# Mutating a Minibinder Against a DUF4440 Domain-Containing Protein

The target was a DUF4440 domain-containing protein.

Target sequence: MSASDPTAKAELDRITAEFYAAFDNRHGGPADVGRLRRLMLPGGIIVATGPSYTAYTVEEFVAPRELLLSDGRLTDFHEWEVDERTDIAGRVASRTGGYRKSGVLDGEPYEGGGTKTFQFAHTPDGWRITAFSWHDEP

Starting binder sequence: DYSEDLLELDELVTFLKHLYRKLKKAIKDGDSKEEIQEIRDMIESVEKLIFRQIVNILEKVIKNDPELLKSVVAQILEILFGR

Backbone model:
């Protein structure tokens, strides 16, 4: 019964909302992608999927996106969750959610979406994302 | 359609160019050895990611859409050397 801990679920909901908010630059200034460094474990793993895969450290993922969302190429951008399932087992949890993204890339509409999966652990400092990966639909 | 894969590659290459500019400025400004080394480490990491992304794209094309190989290679070369 993964939904039996409403305090933990609420915190995971908050962390996931902060995760998606990190990419939001619709206010006309840079996004705060750097907050992922606080939301994730320092040794967290990020995997972009396809027929092959690319594994990133947190910094390898965050730093290029900080630039992209601040240098005028991708503007009016945000991502959001459209559904989710969260399973909590003591000090670990997983979350699978559909997501969408929208913005303007090099002056043209840029839209997309797919599925993100998250793994979490409860640490002495609270819940943290230990890994996430995603699959984008065509 | 390889546009999302090529966008990811373009993002990495753009960031690499930014890192080289940052490295040049850090050396000119006399930043600490530690700060300069952090930039060099990230350059090395990003170069490896670019190589992996190119291989991933080419593997996809060869396996699934070999008729697009010439076009995709041209786009990769434009990303790497066209700016």

All structures and binding outcomes here were predicted by computation, and none was measured.

## Design 1: L12N

L12N replaced a leucine in the first helix of the starting binder, which could not be placed reliably on the target. Under this mutation, the predicted interface became far stronger. N12 formed a hydrogen bond to target Y56, which a leucine side chain cannot do, and this probably helped fix the helix in place. The design became the incumbent.

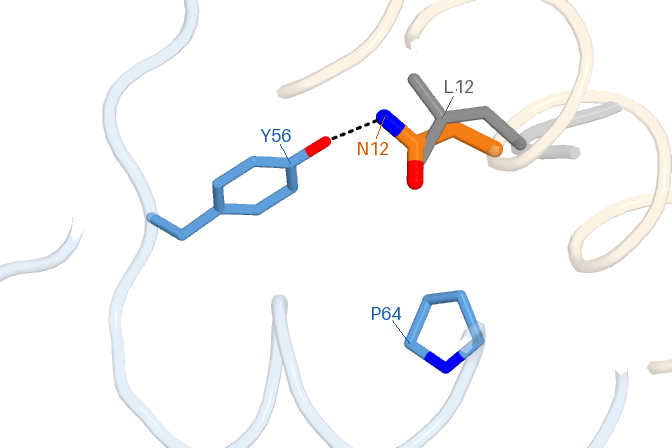
L12N near target Y56 and P64, with the old side chain gray, the new one orange and target residues blue. The close-ups each come from a single predicted structure, whose polar contacts are dashed; the text follows the consensus of the predictions, so the two can differ.

## Design 2: E4S

E4S removed a negative charge that lay close to the likewise negative target D136. With the incumbent as the baseline, predicted affinity stayed about level, and the mutation was dropped. S4 only grazed target T49, G50 and P51. Binder E8 gained packing against target Y56, while binder L7 lost target Y110. Any relief of repulsion was apparently small or offset.

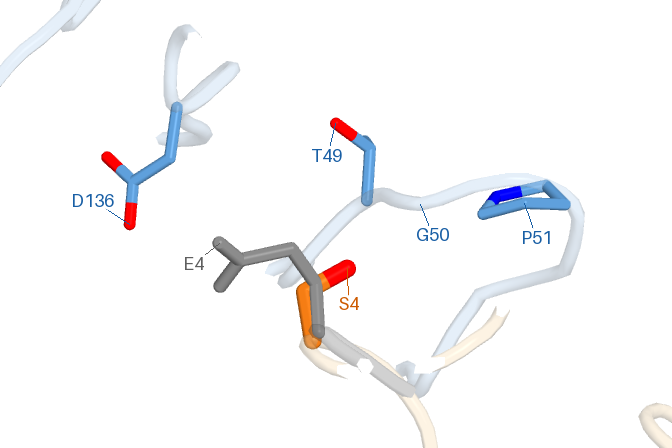
E4S with target T49, G50, P51 and D136.

## Design 3: D5E

D5E lengthened a first-helix aspartate that rested against target loop residues G50 and S52 and hydrogen-bonded to the S52 backbone. With D5E included, the binder was expected to fall far short of the incumbent. E5 kept those contacts and added target P51, but binder E8 lost target A48. The extra methylene may have displaced the helix, although the contacts hardly explained so large a loss.

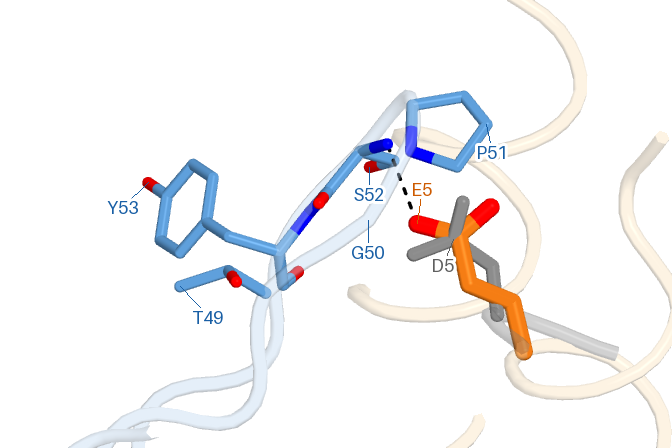
D5E with target residues T49 through Y53.

## Design 4: E8I

E8I replaced a first-helix glutamate that touched target A48, hydrogen-bonded to target Y56 and formed a salt bridge with target R65. Introduced into this binder, it was a large setback for predicted binding. The binder no longer had a dependable placement, plausibly because isoleucine could supply neither polar interaction.

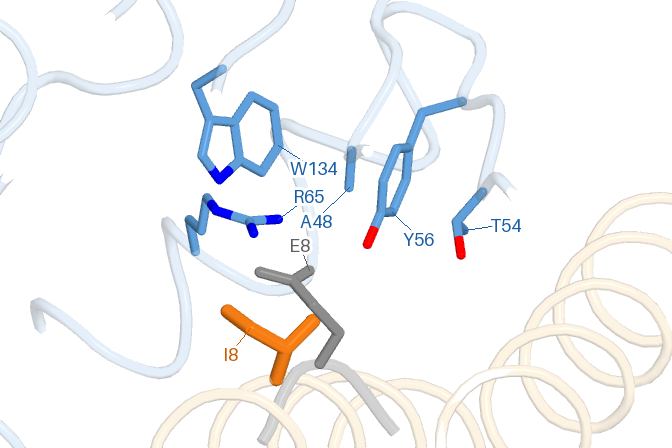
E8I with target A48, T54, Y56, R65 and W134.

## Design 5: K60A

K60A shortened a second-helix lysine that lay against target P51. Under this mutation, the modelled interface became stronger. A60 touched target S52, and the backbone of binder I57 gained a hydrogen bond to that serine. The smaller side chain probably let the helix approach the loop. The incumbent now carried L12N/K60A.

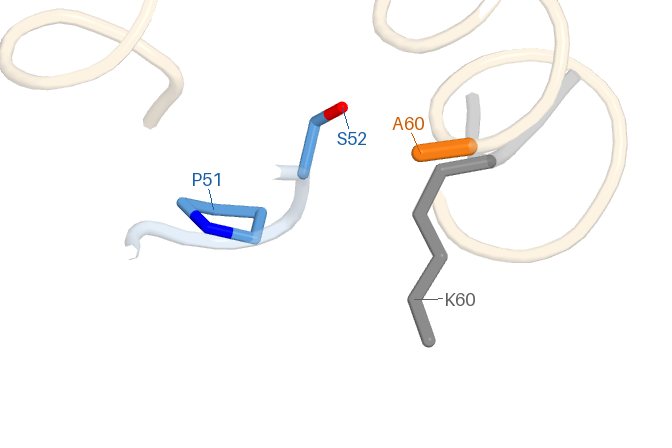
K60A beside target P51 and S52.

## Design 6: D5E/Q53M

D5E/Q53M altered both helices. Binder D5 had touched target G50 and S52 and bonded to the S52 and Y53 backbone, while binder Q53 had hydrogen-bonded to target T54. Relative to the incumbent, the pair sharply lowered predicted affinity. E5 merely touched target P51, M53 met T54 without a hydrogen bond, and binder N12 lost its bond to target Y56. D5E had been damaging alone, so the effect of Q53M remained unclear.

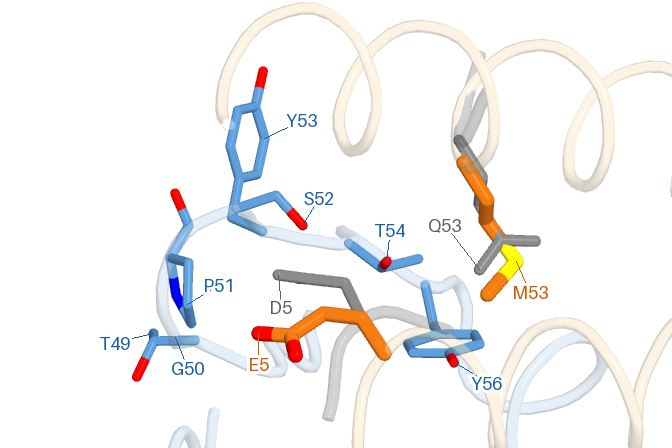
D5E/Q53M with target T49 through T54 and Y56.

## Design 7: E8V

E8V put a small, branched hydrophobe in place of the glutamate that engaged target A48, Y56 and R65. As long as it was included, the binder was predicted to trail the incumbent by a wide margin. V8 reached only target T54, and the bond from binder N12 to Y56 vanished, suggesting that E8 also helped position N12.

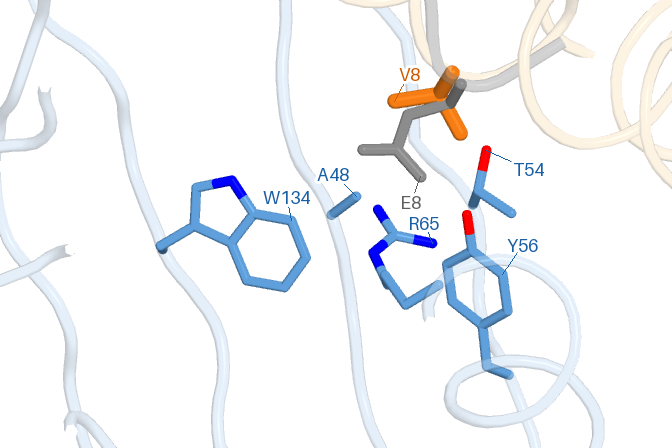
E8V among target A48, T54, Y56, R65 and W134.

## Design 8: L7Q

L7Q exchanged a first-helix leucine lying against target Y110 for a polar residue. In this binder, it was a neutral change for computed binding and was not kept. Q7 made only glancing contact with target L105, so the leucine's packing probably contributed little.

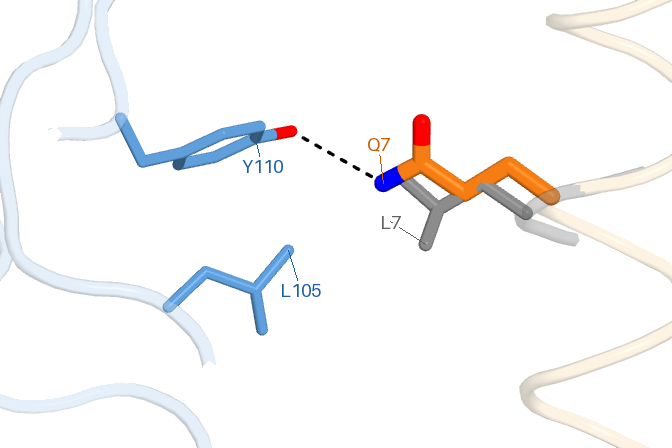
L7Q near target L105 and Y110.

## Design 9: E8K

E8K reversed the charge of the residue that paired with target R65 and contacted target A48 and Y56. Under this mutation, the predicted interface became far weaker. K8 lay against target A48 and W134 without the former polar interactions. Binder D5 lost its packing against the target loop, and binder N12 lost its bond to Y56. Together with E8I and E8V, this pointed to a need for a carboxylate here.

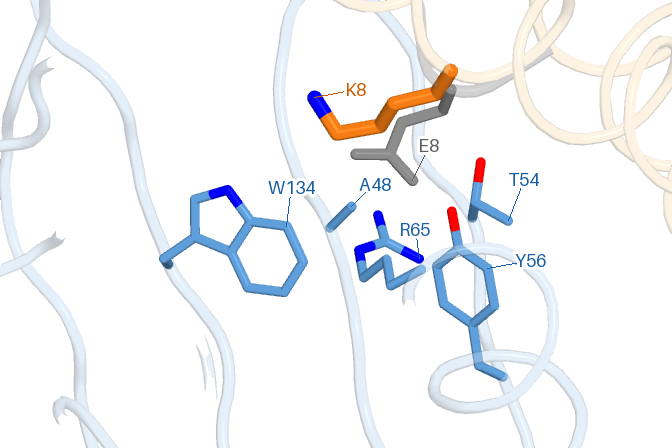
E8K with target A48, T54, Y56, R65 and W134.

## Design 10: D5Q/F15V

D5Q/F15V changed the loop-binding aspartate and a first-helix phenylalanine that covered target helix residues A63, P64 and L67. With the incumbent as the baseline, the pair greatly reduced predicted affinity. Q5 bonded to the target backbone at T49 instead of S52 and Y53, while V15 touched target P64, L67 and L68. Binder N12 and T14 lost their hydrogen bonds to target Y56 and R73, respectively. The helix had probably shifted, though neither mutation could be blamed alone.

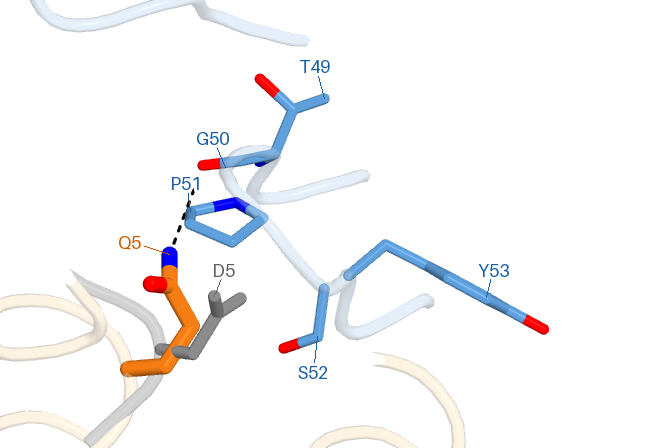
D5Q with target residues T49 through Y53.

## Design 11: E4Q

E4Q neutralized the glutamate that lay against target D136 while preserving its length. With E4Q included, the binder was expected to track the incumbent closely, and E4 stayed. Q4 brushed target T49, G50 and D136. As with serine, removing the like charge seemed to matter little.

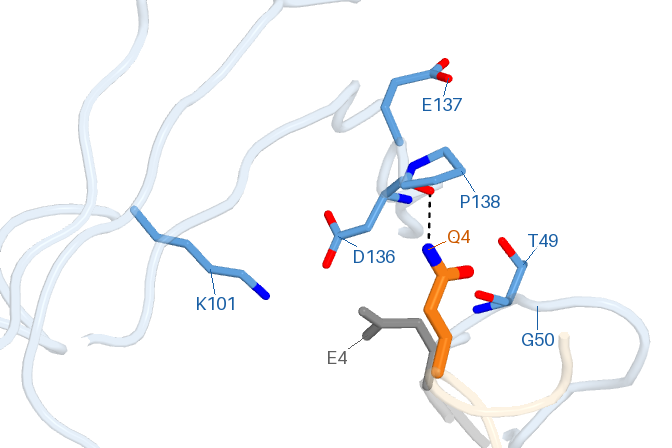
E4Q with target T49, G50, K101 and D136 through P138.

## Design 12: S45K

S45K placed a positive charge on the second helix, where serine had scarcely reached target E60. Introduced here, it was neutral for predicted binding and was set aside. K45 also only skimmed E60, and the backbone bond from binder I57 to target S52 was lost. A nearby opposite charge did not guarantee a salt bridge.

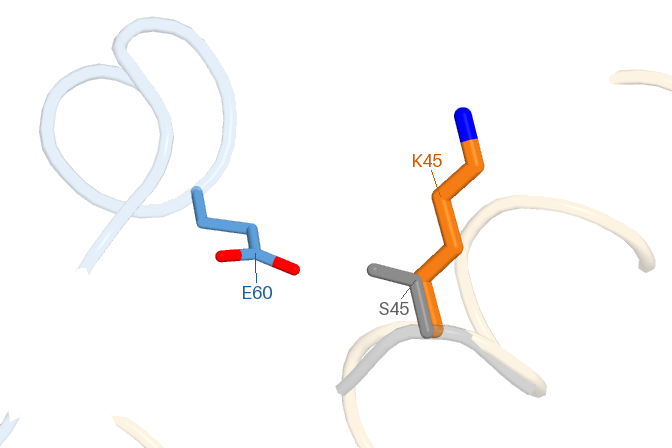
S45K beside target E60.

## Design 13: D10T/L49K

D10T/L49K replaced a first-helix aspartate salt-bridged to target R73 and a second-helix leucine resting on target Y56. Under these mutations, the modelled interface became weaker. T10 hardly reached R73. K49 touched target T54 and Y56, bonded to the target A55 backbone and formed a salt bridge with target E60, but binder F15 and N56 lost their packing against target L67 and Y53, respectively. The losses apparently outweighed the gains, though the mutations were not tested separately.

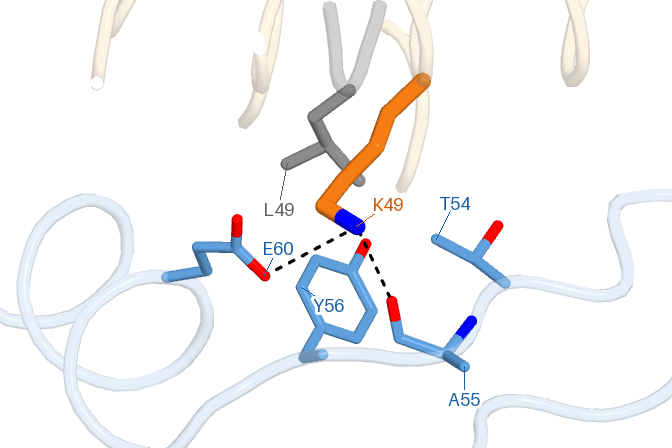
L49K with target T54, A55, Y56 and E60.

## Design 14: E11I/V46M

E11I/V46M replaced a first-helix glutamate, which paired with target R65 and touched target L68, and a second-helix valine that lacked a consistent target contact. Relative to the incumbent, the pair greatly raised predicted affinity. I11 settled against target P64 and L68, and M46 reached target E60 and P64. Binder N12 and L49 gained packing against target Y56 and E60, respectively.

Nonpolar coverage around P64 probably more than repaid the lost salt bridge, especially as binder E8 still paired with R65. Neither mutation could be credited alone, and both joined L12N/K60A in the incumbent.

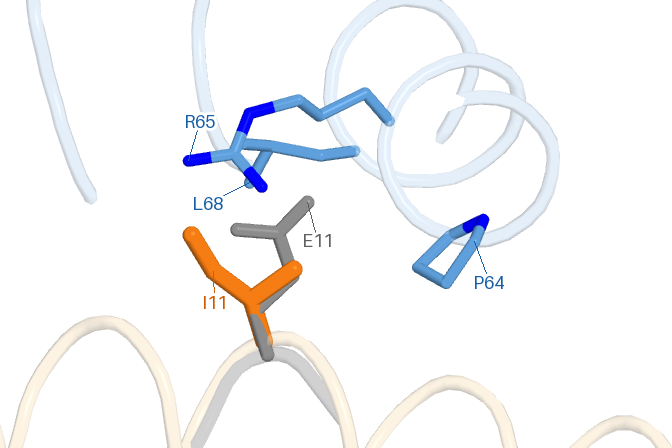
E11I with target P64, R65 and L68.

## Design 15: F15I/M46H

F15I/M46H changed the phenylalanine over target A63, P64 and L67 and the methionine against target E60 and P64. With both included, the binder was predicted to underperform the incumbent severely. I15 touched target P64 and L68, H46 retained only P64, and binder I11 lost that proline. The branched isoleucine and more polar histidine together probably fitted the target helix less well.

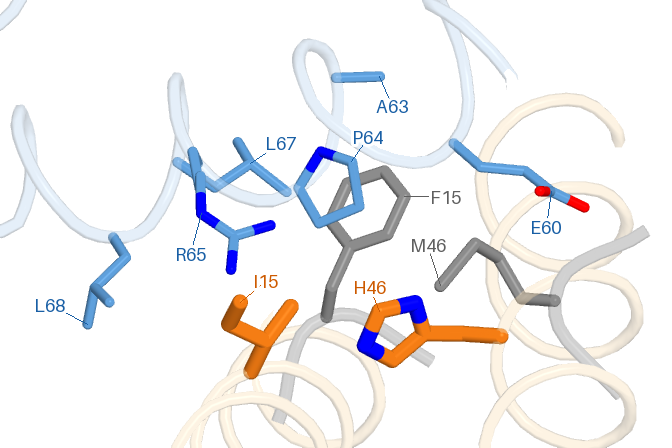
F15I/M46H with target E60, A63, P64, R65, L67 and L68.

## Design 16: D5L/F15L

D5L/F15L substituted leucine for both the aspartate bonded to the target S52 and Y53 backbone and the phenylalanine on target A63, P64 and L67. In this binder, the pair was a setback for computed binding. L15 preserved the phenylalanine's contacts, whereas L5 touched target P51 and S52 without hydrogen bonds. Those missing bonds were the likelier cause, although D5L was not isolated.

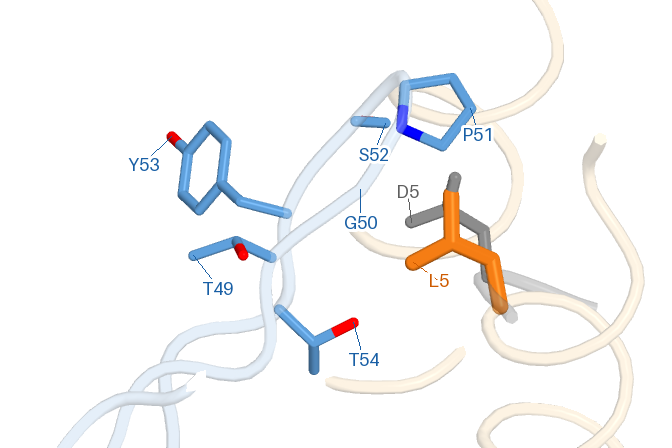
D5L with target residues T49 through T54.

## Design 17: L49V

L49V shortened the leucine lying against target Y56 and E60. Under this mutation, the predicted interface became neither stronger nor weaker, and L49 stayed. V49 touched the same residues, suggesting that a smaller hydrophobe sufficed.

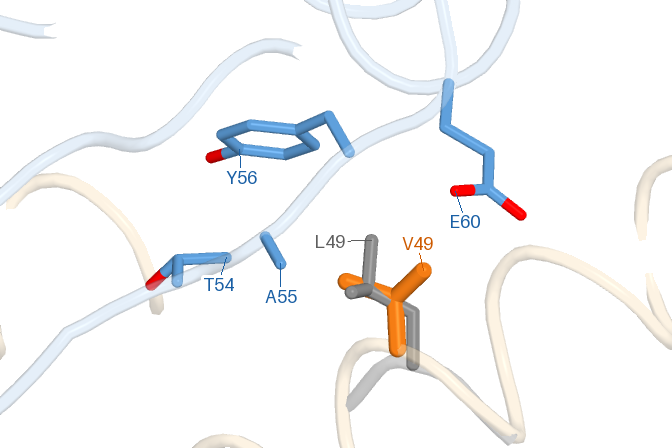
L49V near target T54, A55, Y56 and E60.

## Design 18: R83Y

R83Y replaced the binder's terminal arginine, which sat near the similarly charged target R73. It kept predicted affinity at about the incumbent's level and was not adopted. Y83 made no lasting target contact, so the repulsion at this chain end had probably cost little.

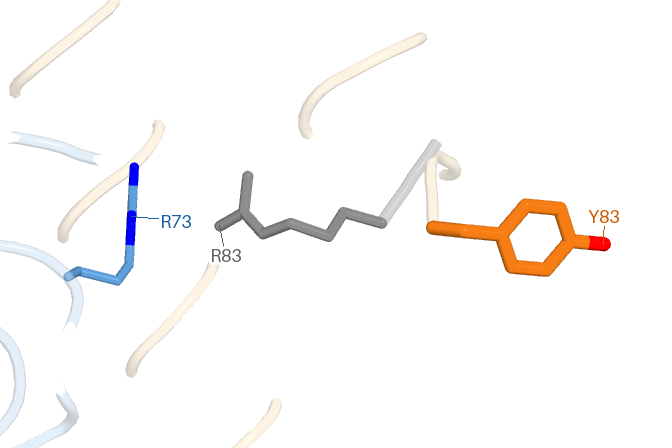
R83Y with target R73.

## Design 19: E4S/S45V

E4S/S45V removed the charge near target D136 and a hydroxyl that now hydrogen-bonded to target E60. With both included, the binder was expected to match the incumbent closely, and neither was kept. S4 lightly touched target T49, G50 and P51, and V45 rested against E60. Binder L7 and M42 lost target L105 and E59, respectively. Both mutated positions appeared tolerant.

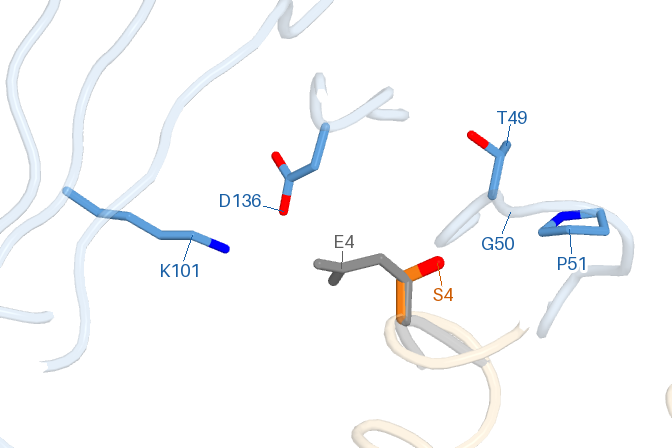
E4S with target T49, G50, P51, K101 and D136.

## What the target wants from a binder

The best design was design 14, carrying E11I/L12N/V46M/K60A. Its interface was modelled with confidence, and it was predicted to bind far better than the start.

Final binder sequence: DYSEDLLELDINVTFLKHLYRKLKKAIKDGDSKEEIQEIRDMIESMEKLIFRQIVNILEAVIKNDPELLKSVVAQILEILFGR

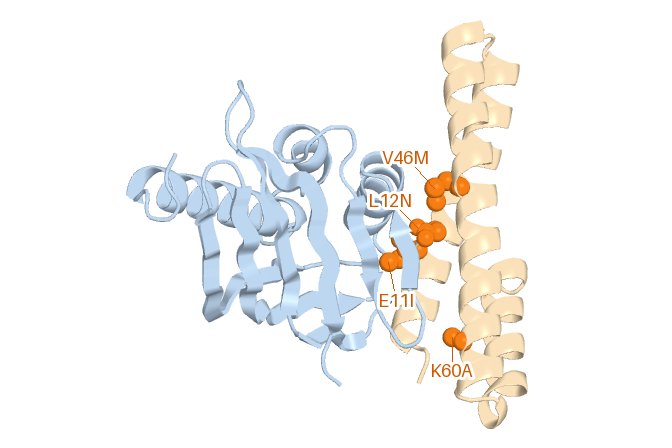
The final complex, with the target pale blue, the binder pale orange and side chains that differ from the start as orange spheres.

The predictions favored precise polar anchors on the binder's first helix: a short aspartate at position 5 for the target S52 and Y53 backbone, glutamate at 8 for target Y56 and R65, and asparagine at 12 for target Y56. Beside these, they favored hydrophobic binder residues I11, F15 and M46 over the target helix around P64, and a small residue at binder position 60 next to target S52.

Binder positions 4, 7, 45 and 83 tolerated the substitutions tried, and position 49 accepted leucine or valine. The predictions argued against lengthening D5 or making position 8 hydrophobic or positive. They also disfavored every tested pair that replaced D5 or F15, as well as D10T/L49K, even where new contacts appeared.